Student: Which surface of this Legionella esterase does the nanobody cover?

Target sequence: MNIKVPFIENSIFSTVIEVRIGDINYGNHLGHDSVVSFLHEARVRFLKKLGYSELDIEGYGILVTNLIINYLNEAFYFDKILIKIGLGEVKRTSINLIYNAMIRETDKEVANAITTITFYDFTEQKVTRVPKGFLTSVGL

Starting nanobody: QVQLQESGGGLVQAGGSLRLSCAASGSTVSSYLMTWYRQAPGKQREWVATMFVPGSTNYASSVEGRFTLSRDNAKNTVYLQMNSLKPEDTAVYYCNLYKGGTSYWGQGTQVTVSS

In silico complex, binder last:
Amino acid sequence: MNIKVPFIENSIFSTVIEVRIGDINYGNHLGHDSVVSFLHEARVRFLKKLGYSELDIEGYGILVTNLIINYLNEAFYFDKILIKIGLGEVKRTSINLIYNAMIRETDKEVANAITTITFYDFTEQKVTRVPKGFLTSVGL
Amino acid sequence: QVQLQESGGGLVQAGGSLRLSCAASGSTVSSYLMTWYRQAPGKQREWVATMFVPGSTNYASSVEGRFTLSRDNAKNTVYLQMNSLKPEDTAVYYCNLYKGGTSYWGQGTQVTVSS
């Protein structure tokens, strides 16, 4: 059974990323890899609002250990992509982030996705528990 | 038992302003994620704005530049200042406190913007 990307009922963050010429593939639309890069940028912006970076959340970093993405509609040069982020399943060492990406002006959904972010101690070179400070920051 | 009380809604002319309040009891607004949502008749609930625990804010693109979140820790209250109101801002506005994996909701306050 394929994992569904749930609807973000309680979005807590959004950001807008404009499609640039470098994001366009040979087929003249936003590339599938570029969509993943937009999700990455949105995640970095989200963490920044919490006072964090991907390399430093309470002294630990994160790795993306899983990505599930559904490509729904094409986007083109100069489109503005509104990306909403919500919280998904929380586990001992990881949390799912849920993404919805749409063309802002038309509300046409470009993609929806889940990333699993897994906390990692780069000093000890091991996976670690989701830091309590991070959980508090997002109301857990 | 976390309880949230919204207030400050009402009828206003387009271009006008309102300030919504969300007073909390049973929990501290500065320790948890505080979020405003709105729901217009026949539409899905829409995210409006979030105040993160450090005090930073993020706004839906439809309201950015017009709405401002603030927090008064002494009164344990979050405010949504709504300026340059438009008819499309008409909705019931809900305050949300997210604690321990649970969302706590207020009853909602009606905002109606007439043209």
């Amino acid at each position: 059974m394929n994992i569904k990307v749930p609807f973000i009922e309680n979005s807590i963050f959004s950001t807008v990323i404009e499609v640039r010429i470098g994001d366009i593939n040979y087929g003249n639309h936003l590339g599938h890899d570029s969509v993943v890069s937009f999700l990455h940028e949105a995640r970095v912006r989200f963490l920044k609002k919490l006072g964090y970076s991907e390399l430093d959340i309470e002294g630990y970093g994160i790795l993306v250990t899983n990505l599930i993405i559904n490509y729904l509609n094409e986007a083109f040069y100069f489109d503005k992509i509104l990306i909403k982020i919500g919280l998904g399943e929380v586990k001992r060492t990881s949390i799912n982030l849920i993404y919805n990406a749409m063309i802002r002006e038309t509300d046409k959904e470009v993609a929806n996705a889940i990333t699993t972010i897994t906390f990692y101690d780069f000093t000890e070179q091991k996976v670690t528990r989701v830091p309590k400070g991070f959980l508090t920051s997002v109301g857990l | 038992q976390v309880q949230l009380q919204e207030s400050g809604g009402g009828l206003v002319q387009a271009g006008g302003s309102l300030r919504l309040s969300c007073a909390a009891s049973g929990s501290t607004v500065s320790s948890y994620l505080m979020t405003w949502y709105r729901q217009a008749p026949g539409k899905q609930r829409e995210w409006v704005a979030t105040m993160f625990v450090p005090g930073s804010t993020n706004y839906a693109s439809s309201v950015e530049g017009r709405f401002t979140l603030s927090r008064d820790n002494a009164k344990n209250t979050v405010y949504l200042q709504m300026n340059s109101l438009k008819p499309e801002d008409t909705a019931v506005y809900y305050c949300n406190l997210y604690k321990g994996g649970t969302s706590y909701w207020g009853q909602g306050t009606q905002v109606t913007v007439s043209s």

Tutor: It covers a loop and strand at target residues N10 to S14, a helical patch around K49 and L50, and the tail from T136 to L140. The binder's framework meets the first stretch, CDR2 spans that stretch and the helix, and CDR1 and CDR3 reach the tail. Numbering is sequential along each chain, with no antibody scheme. All structures and outcomes here are computed rather than measured, with each effect resting on a model's assessment of the interface.

Student: The starting design is our baseline. What happens with L33F, N58S and Y98N in the binder?

Tutor: Predicted binding is weaker. In the baseline, L33 in CDR1 rests against target I12 and V138, N58 in CDR2 lies on target F13 and hydrogen-bonds to the S14 backbone, and Y98 in CDR3 covers target G139. The variant has no reliable placement, so its contacts are unknown. Phenylalanine may crowd its site, or serine may fall short of the strand.

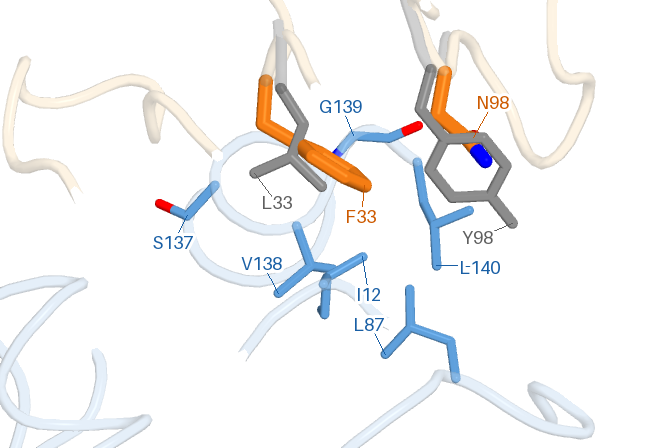
L33F and Y98N near target I12, V138 and G139, with old side chains gray, new ones orange and target residues blue. Throughout, dashed lines are the polar contacts of just the one model drawn; the text follows the consensus of the predictions, so the two can differ.

Student: What about F52Y, Y59K and Y98N?

Tutor: Together they are predicted to boost binding greatly, and they become the baseline. In CDR2, F52 packs against target F13, F46, K49 and L50. Tyrosine keeps K49 and L50 and adds a hydrogen bond to the target's I12 backbone. Position 59 still only grazes target S14, N98 still sits on target G139, and binder W47 loses its hydrogen bond to the target's S11 backbone. The new hydroxyl is a plausible cause, though no edit is isolated.

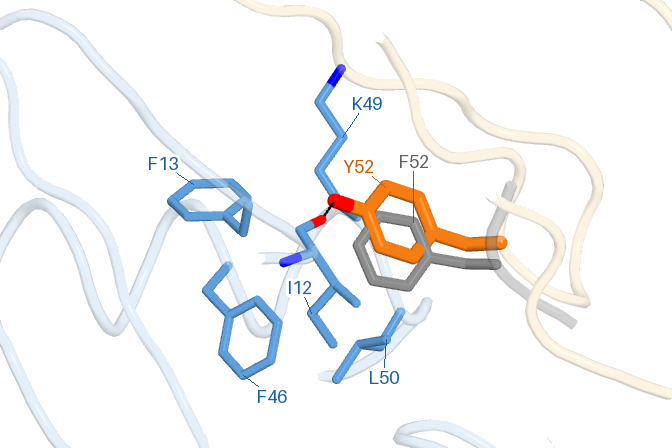
F52Y among target I12, F13, F46, K49 and L50.

Student: How do Y52L, N58R and G100L fare?

Tutor: They underperform badly in silico, and the model cannot settle on a complex. Leucine has no hydroxyl to offer the target's I12 backbone, arginine is much longer than the asparagine on target F13, and G100L adds bulk where CDR3 skims target G139 and L140. Any of these could be responsible.

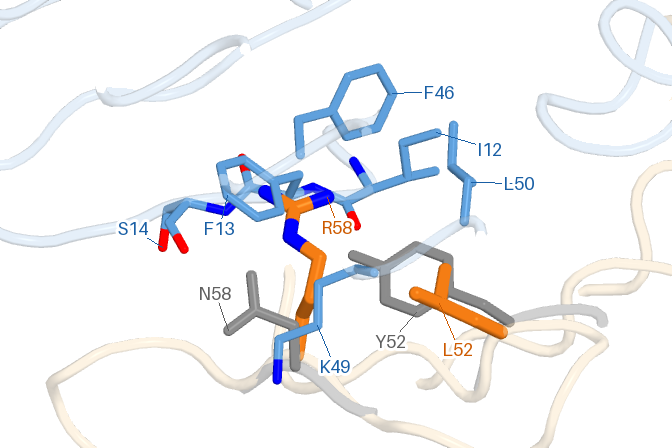
Y52L and N58R, laid onto the baseline pose, near target I12, F13, S14 and L50.

Student: And G100I alone?

Tutor: It is expected to hurt a great deal. Glycine brushes target G139 and L140, while isoleucine brushes only L140, and binder W47 regains its bond to target S11. Such small contact changes don't explain the loss. Perhaps CDR3 needs a backbone shape here that glycine adopts easily and a branched residue resists.

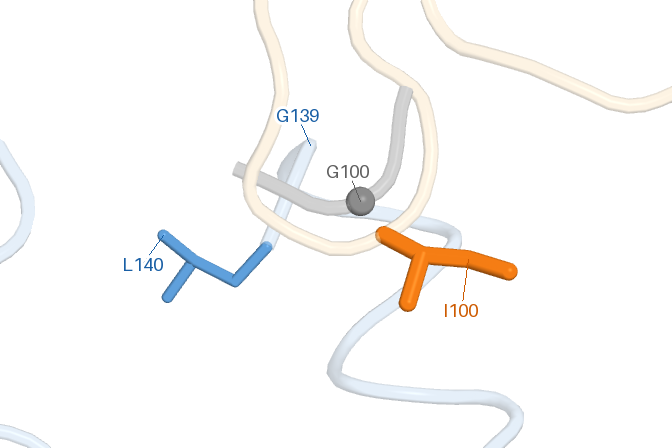
G100I beside target G139 and L140.

Student: What does the step with Y32M, T35V and P54W give?

Tutor: Predicted binding is far weaker, with no dependable docking. In the baseline, Y32 in CDR1 leans on target T136, T35 lies at the edge of target S11 and I12, and P54 in CDR2 rests on target L50. Replacing a compact, rigid proline with tryptophan could reshape CDR2, but the lost ring at 32 or hydroxyl at 35 may also matter.

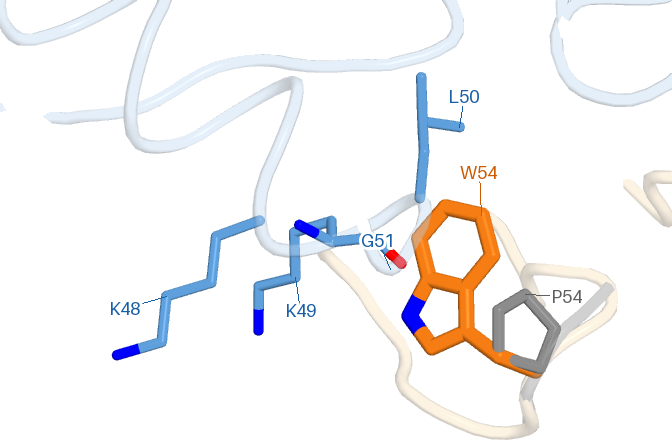
P54W, laid onto the baseline pose, near target K49, L50 and G51.

Student: Suppose the edits are Y32F, T35R and Y52H.

Tutor: That set is computed to be strongly unfavorable, and its binding geometry is uncertain. Phenylalanine keeps the ring that meets target T136, but arginine brings a long, charged chain close to target I12. Histidine can donate a hydrogen bond, yet it is shorter than tyrosine and may not reach the I12 backbone.

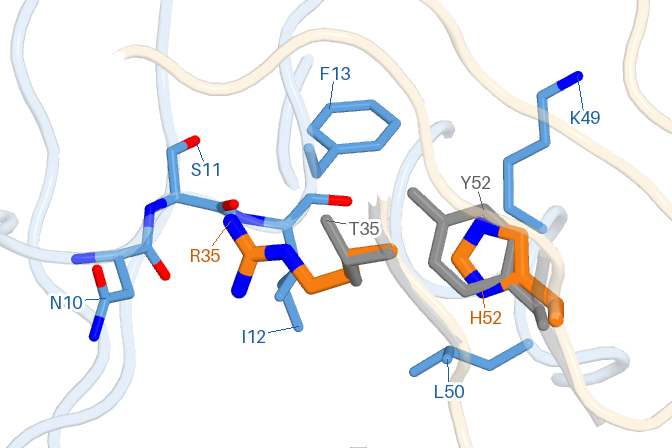
Y52H and T35R, laid onto the baseline pose, near target S11, I12, K49 and L50.

Student: What about S31L, Y52M and K99R?

Tutor: They are predicted to diminish binding sharply, leaving no trustworthy arrangement to inspect. Binder S31 and K99 make only glancing contact with target T136 and G139, respectively. Y52 is more deeply engaged, so I suspect methionine, which is hydrophobic enough for target L50 but cannot replace the hydroxyl's bond.

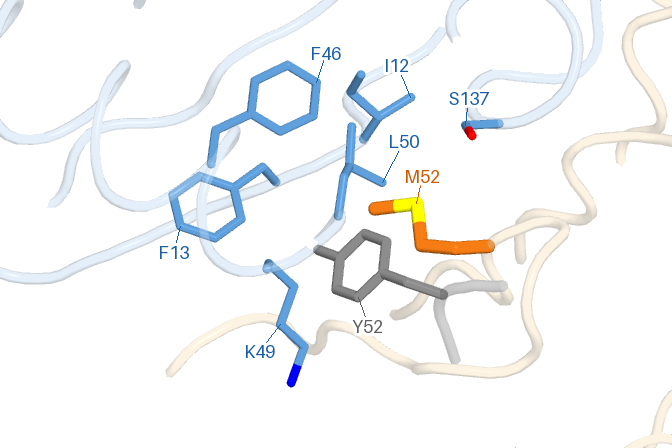
Y52M among target I12, F13, K49 and L50.

Student: How does N58I do by itself?

Tutor: It underperforms by a wide margin in silico, and the model loses track of where the binder sits. Asparagine both lies against target F13 and hydrogen-bonds to the S14 backbone. Isoleucine might suit the aromatic neighbor, but its side chain cannot form that bond, which suggests that hydrophobic contact is not enough here.

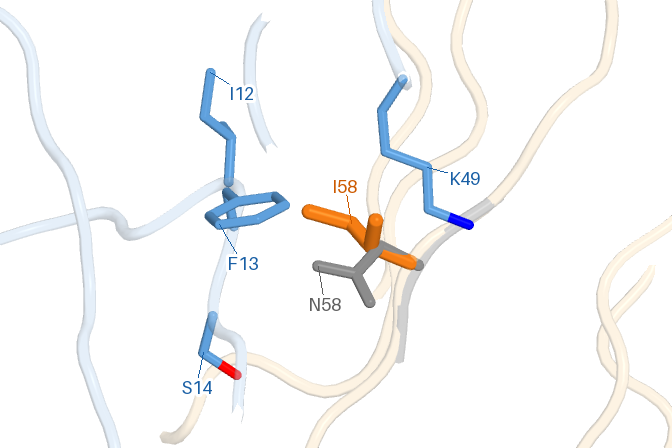
N58I, laid onto the baseline pose, beside target F13 and S14.

Student: And L33K?

Tutor: Predicted binding is much weaker, and no convincing complex emerges. Leucine nestles against target I12 and V138, bridging hydrophobic side chains from opposite ends of the target sequence. Lysine would put a charge there, probably shedding water without finding a partner in return.

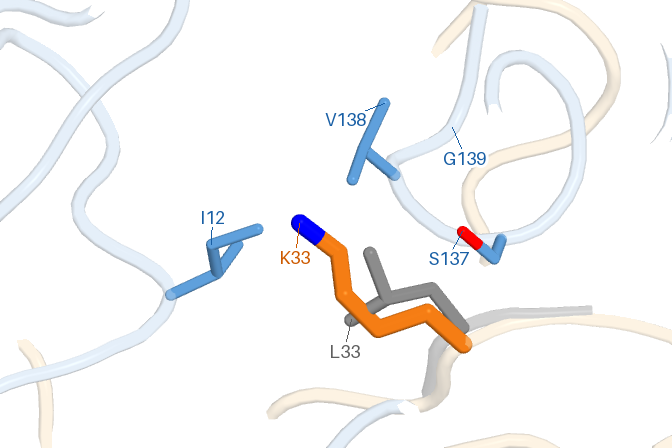
L33K, laid onto the baseline pose, near target I12 and V138.

Student: What comes of T50S, T57S and G100K?

Tutor: They are expected to hurt severely, and the binder's position is unresolved. Binder T50 hydrogen-bonds to the target's I12 backbone, and binder T57 uses its own backbone to bond to target K49. Serine could in principle preserve both. That points tentatively to G100K, beside target G139 and L140, given the earlier cost of replacing this glycine.

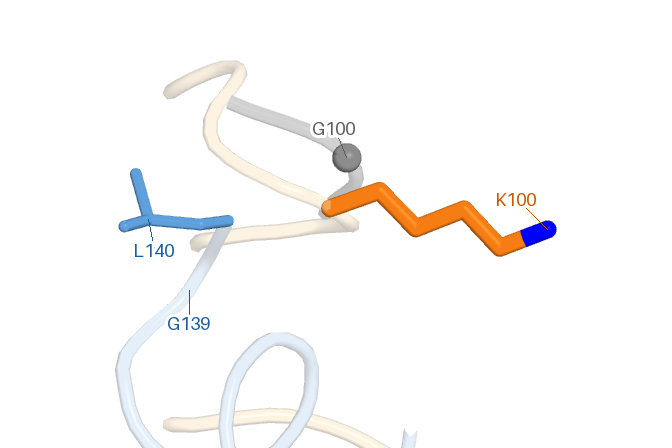
G100K, laid onto the baseline pose, beside target G139 and L140.

Student: Then L33V, Y52L and N58G?

Tutor: The combination is computed to be highly unfavorable, with no well-defined binding mode. Each edit takes something away: valine has less reach toward target I12 and V138, leucine lacks the hydroxyl for the I12 backbone, and glycine leaves no side chain for target F13 and S14. Their shares of the loss can't be separated.

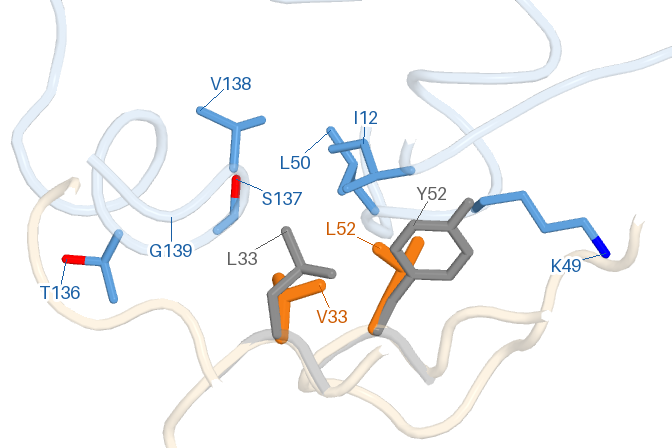
Y52L and L33V, laid onto the baseline pose, near target I12, K49, L50 and V138.

Student: What does S103N do?

Tutor: It is predicted to diminish binding. This CDR3 serine has no consistent target contact, and asparagine only grazes target N10. Elsewhere, binder W47 and N98 gain hydrogen bonds to the backbones of target S11 and G139. However, binder G101 loses its backbone-to-backbone bond with G139, and binder W105 comes off N10. The edit seems to shift CDR3, giving up more than it gains.

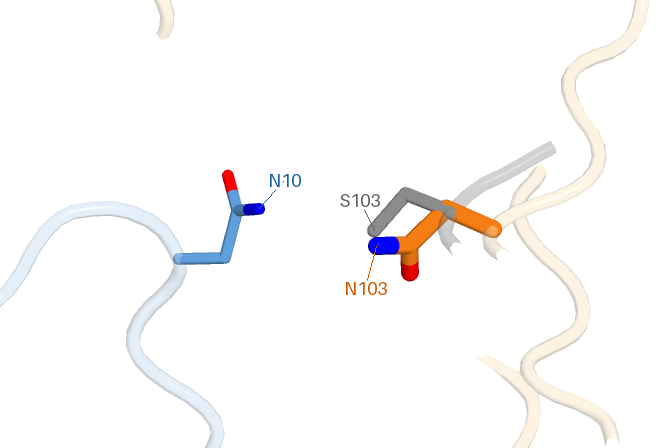
S103N near target N10.

Student: How about T50Y, P54Q and S56Y?

Tutor: Predicted binding is far weaker, and the docking is too uncertain to read. All are in CDR2, where T50 bonds to the target's I12 backbone, P54 meets target L50, and S56 lies against target K49 while bonding to its backbone. Tyrosines may be too large for these close polar contacts, and glutamine may loosen the loop.

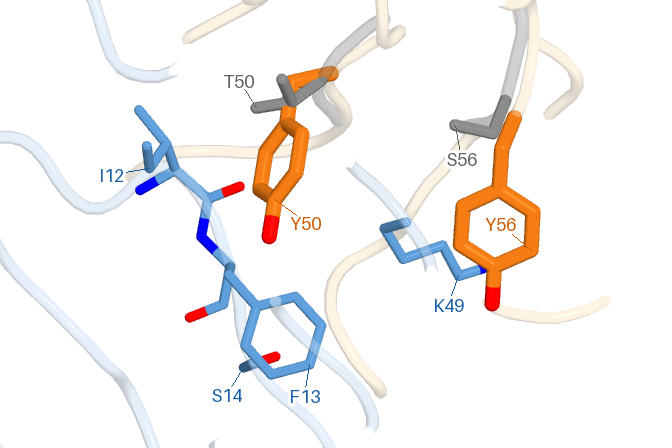
T50Y and S56Y, laid onto the baseline pose, near target I12, F13 and K49.

Student: What happens with N98G?

Tutor: It outperforms the baseline in silico and is carried forward. Asparagine rests on target G139, whereas glycine hardly reaches it. Less contact doesn't explain a gain, so the cause is unclear, although CDR3 may settle differently without the asparagine.

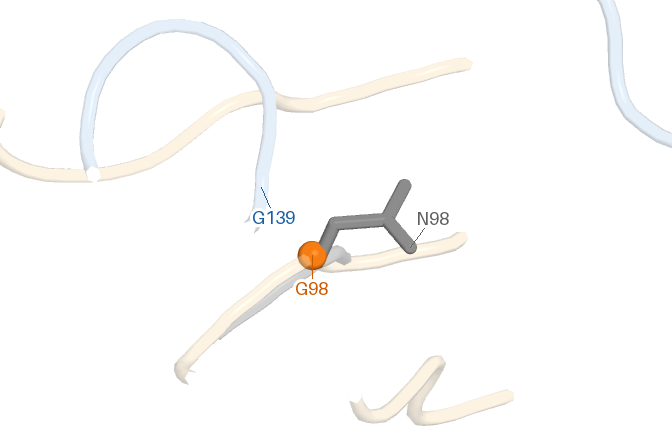
N98G beside target G139.

Student: And Y52W, G100L and S103T?

Tutor: They are expected to hurt heavily, and the model finds no credible fit. Tryptophan keeps a ring for target K49 and L50, but it is wider, and its hydrogen-bond donor sits differently from the hydroxyl that reaches target I12. Leucine replaces the sensitive glycine near target L140, and threonine adds a branch near target N10. No single edit can be blamed.

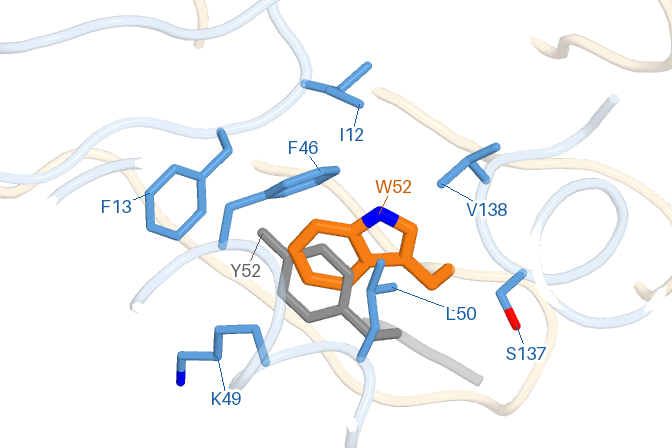
Y52W among target I12, F13, K49, L50 and V138.

Student: What about G98Q?

Tutor: Predicted binding is essentially unchanged, so the baseline keeps glycine. Glutamine restores packing on target G139, binder W47 regains its bond to target S11, and binder T50 now also presses on target I12. These additions bring no clear benefit. Since glutamine does about as well as glycine, small size alone cannot explain the earlier gain.

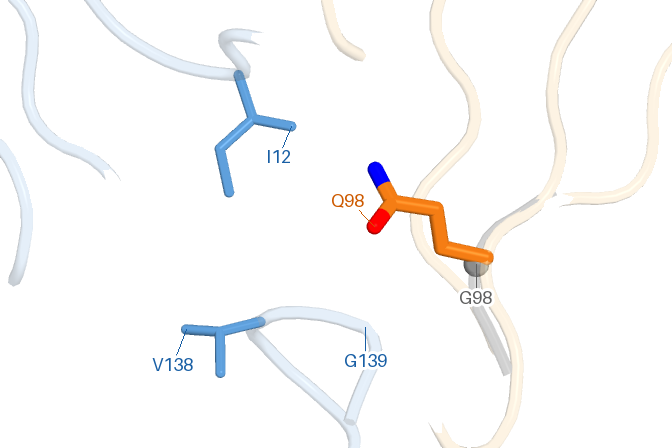
G98Q near target I12, V138 and G139.

Student: How do Y32A, T50E and Y52V fare?

Tutor: They are computed to be very unfavorable, with no stable placement on the target. Alanine removes the ring on target T136, and valine removes both the ring on target K49 and L50 and the hydroxyl for I12. Glutamate would likely face a backbone carbonyl of I12 with no hydrogen to donate. All could contribute.

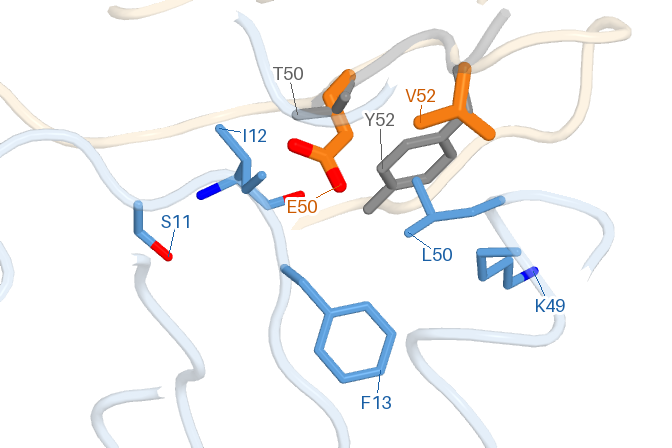
Y52V and T50E, laid onto the baseline pose, near target I12, F13, K49 and L50.

Student: Which design comes out best overall?

Tutor: It is the one carrying F52Y, Y59K and Y98G relative to the start. Its predicted binding is far stronger, and its interface is modelled with confidence.

Final nanobody: QVQLQESGGGLVQAGGSLRLSCAASGSTVSSYLMTWYRQAPGKQREWVATMYVPGSTNKASSVEGRFTLSRDNAKNTVYLQMNSLKPEDTAVYYCNLGKGGTSYWGQGTQVTVSS

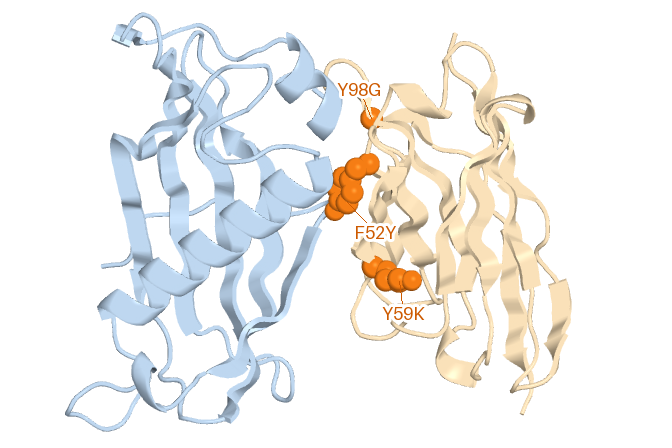
The final complex, with the target pale blue, the binder pale orange and the side chains that differ from the start as orange spheres.

Student: So what does this target want from a binder?

Tutor: The predictions favor hydrogen bonds to its exposed backbone, with hydrophobic packing alongside. Binder T50 and Y52 bond to target I12, N58 to target S14, and S56 and T57 to target K49, while the Y52 ring and P54 cover target L50. In the framework, Y37, R45, W47 and W105 hold the target's N10 to F13 stretch. At the target's tail, binder Y32 meets T136 and binder G101 pairs with the G139 backbone.

Single edits support keeping a hydrophobic leucine at binder position 33, a polar asparagine at 58, glycine at 100 and serine at 103. Position 98 does better with glycine than asparagine, and it accepts glutamine. Tyrosine looks preferred at 52, though that position only ever changes alongside others, and the contribution of K59 is unknown.

The predictions argue against charge at 33, a hydrophobic replacement at 58, bulk at 100 and, less certainly, large side chains at CDR2's close polar contacts. Extra contacts are no guide on their own, since the bond from binder W47 to target S11 returns in variants that do no better or worse.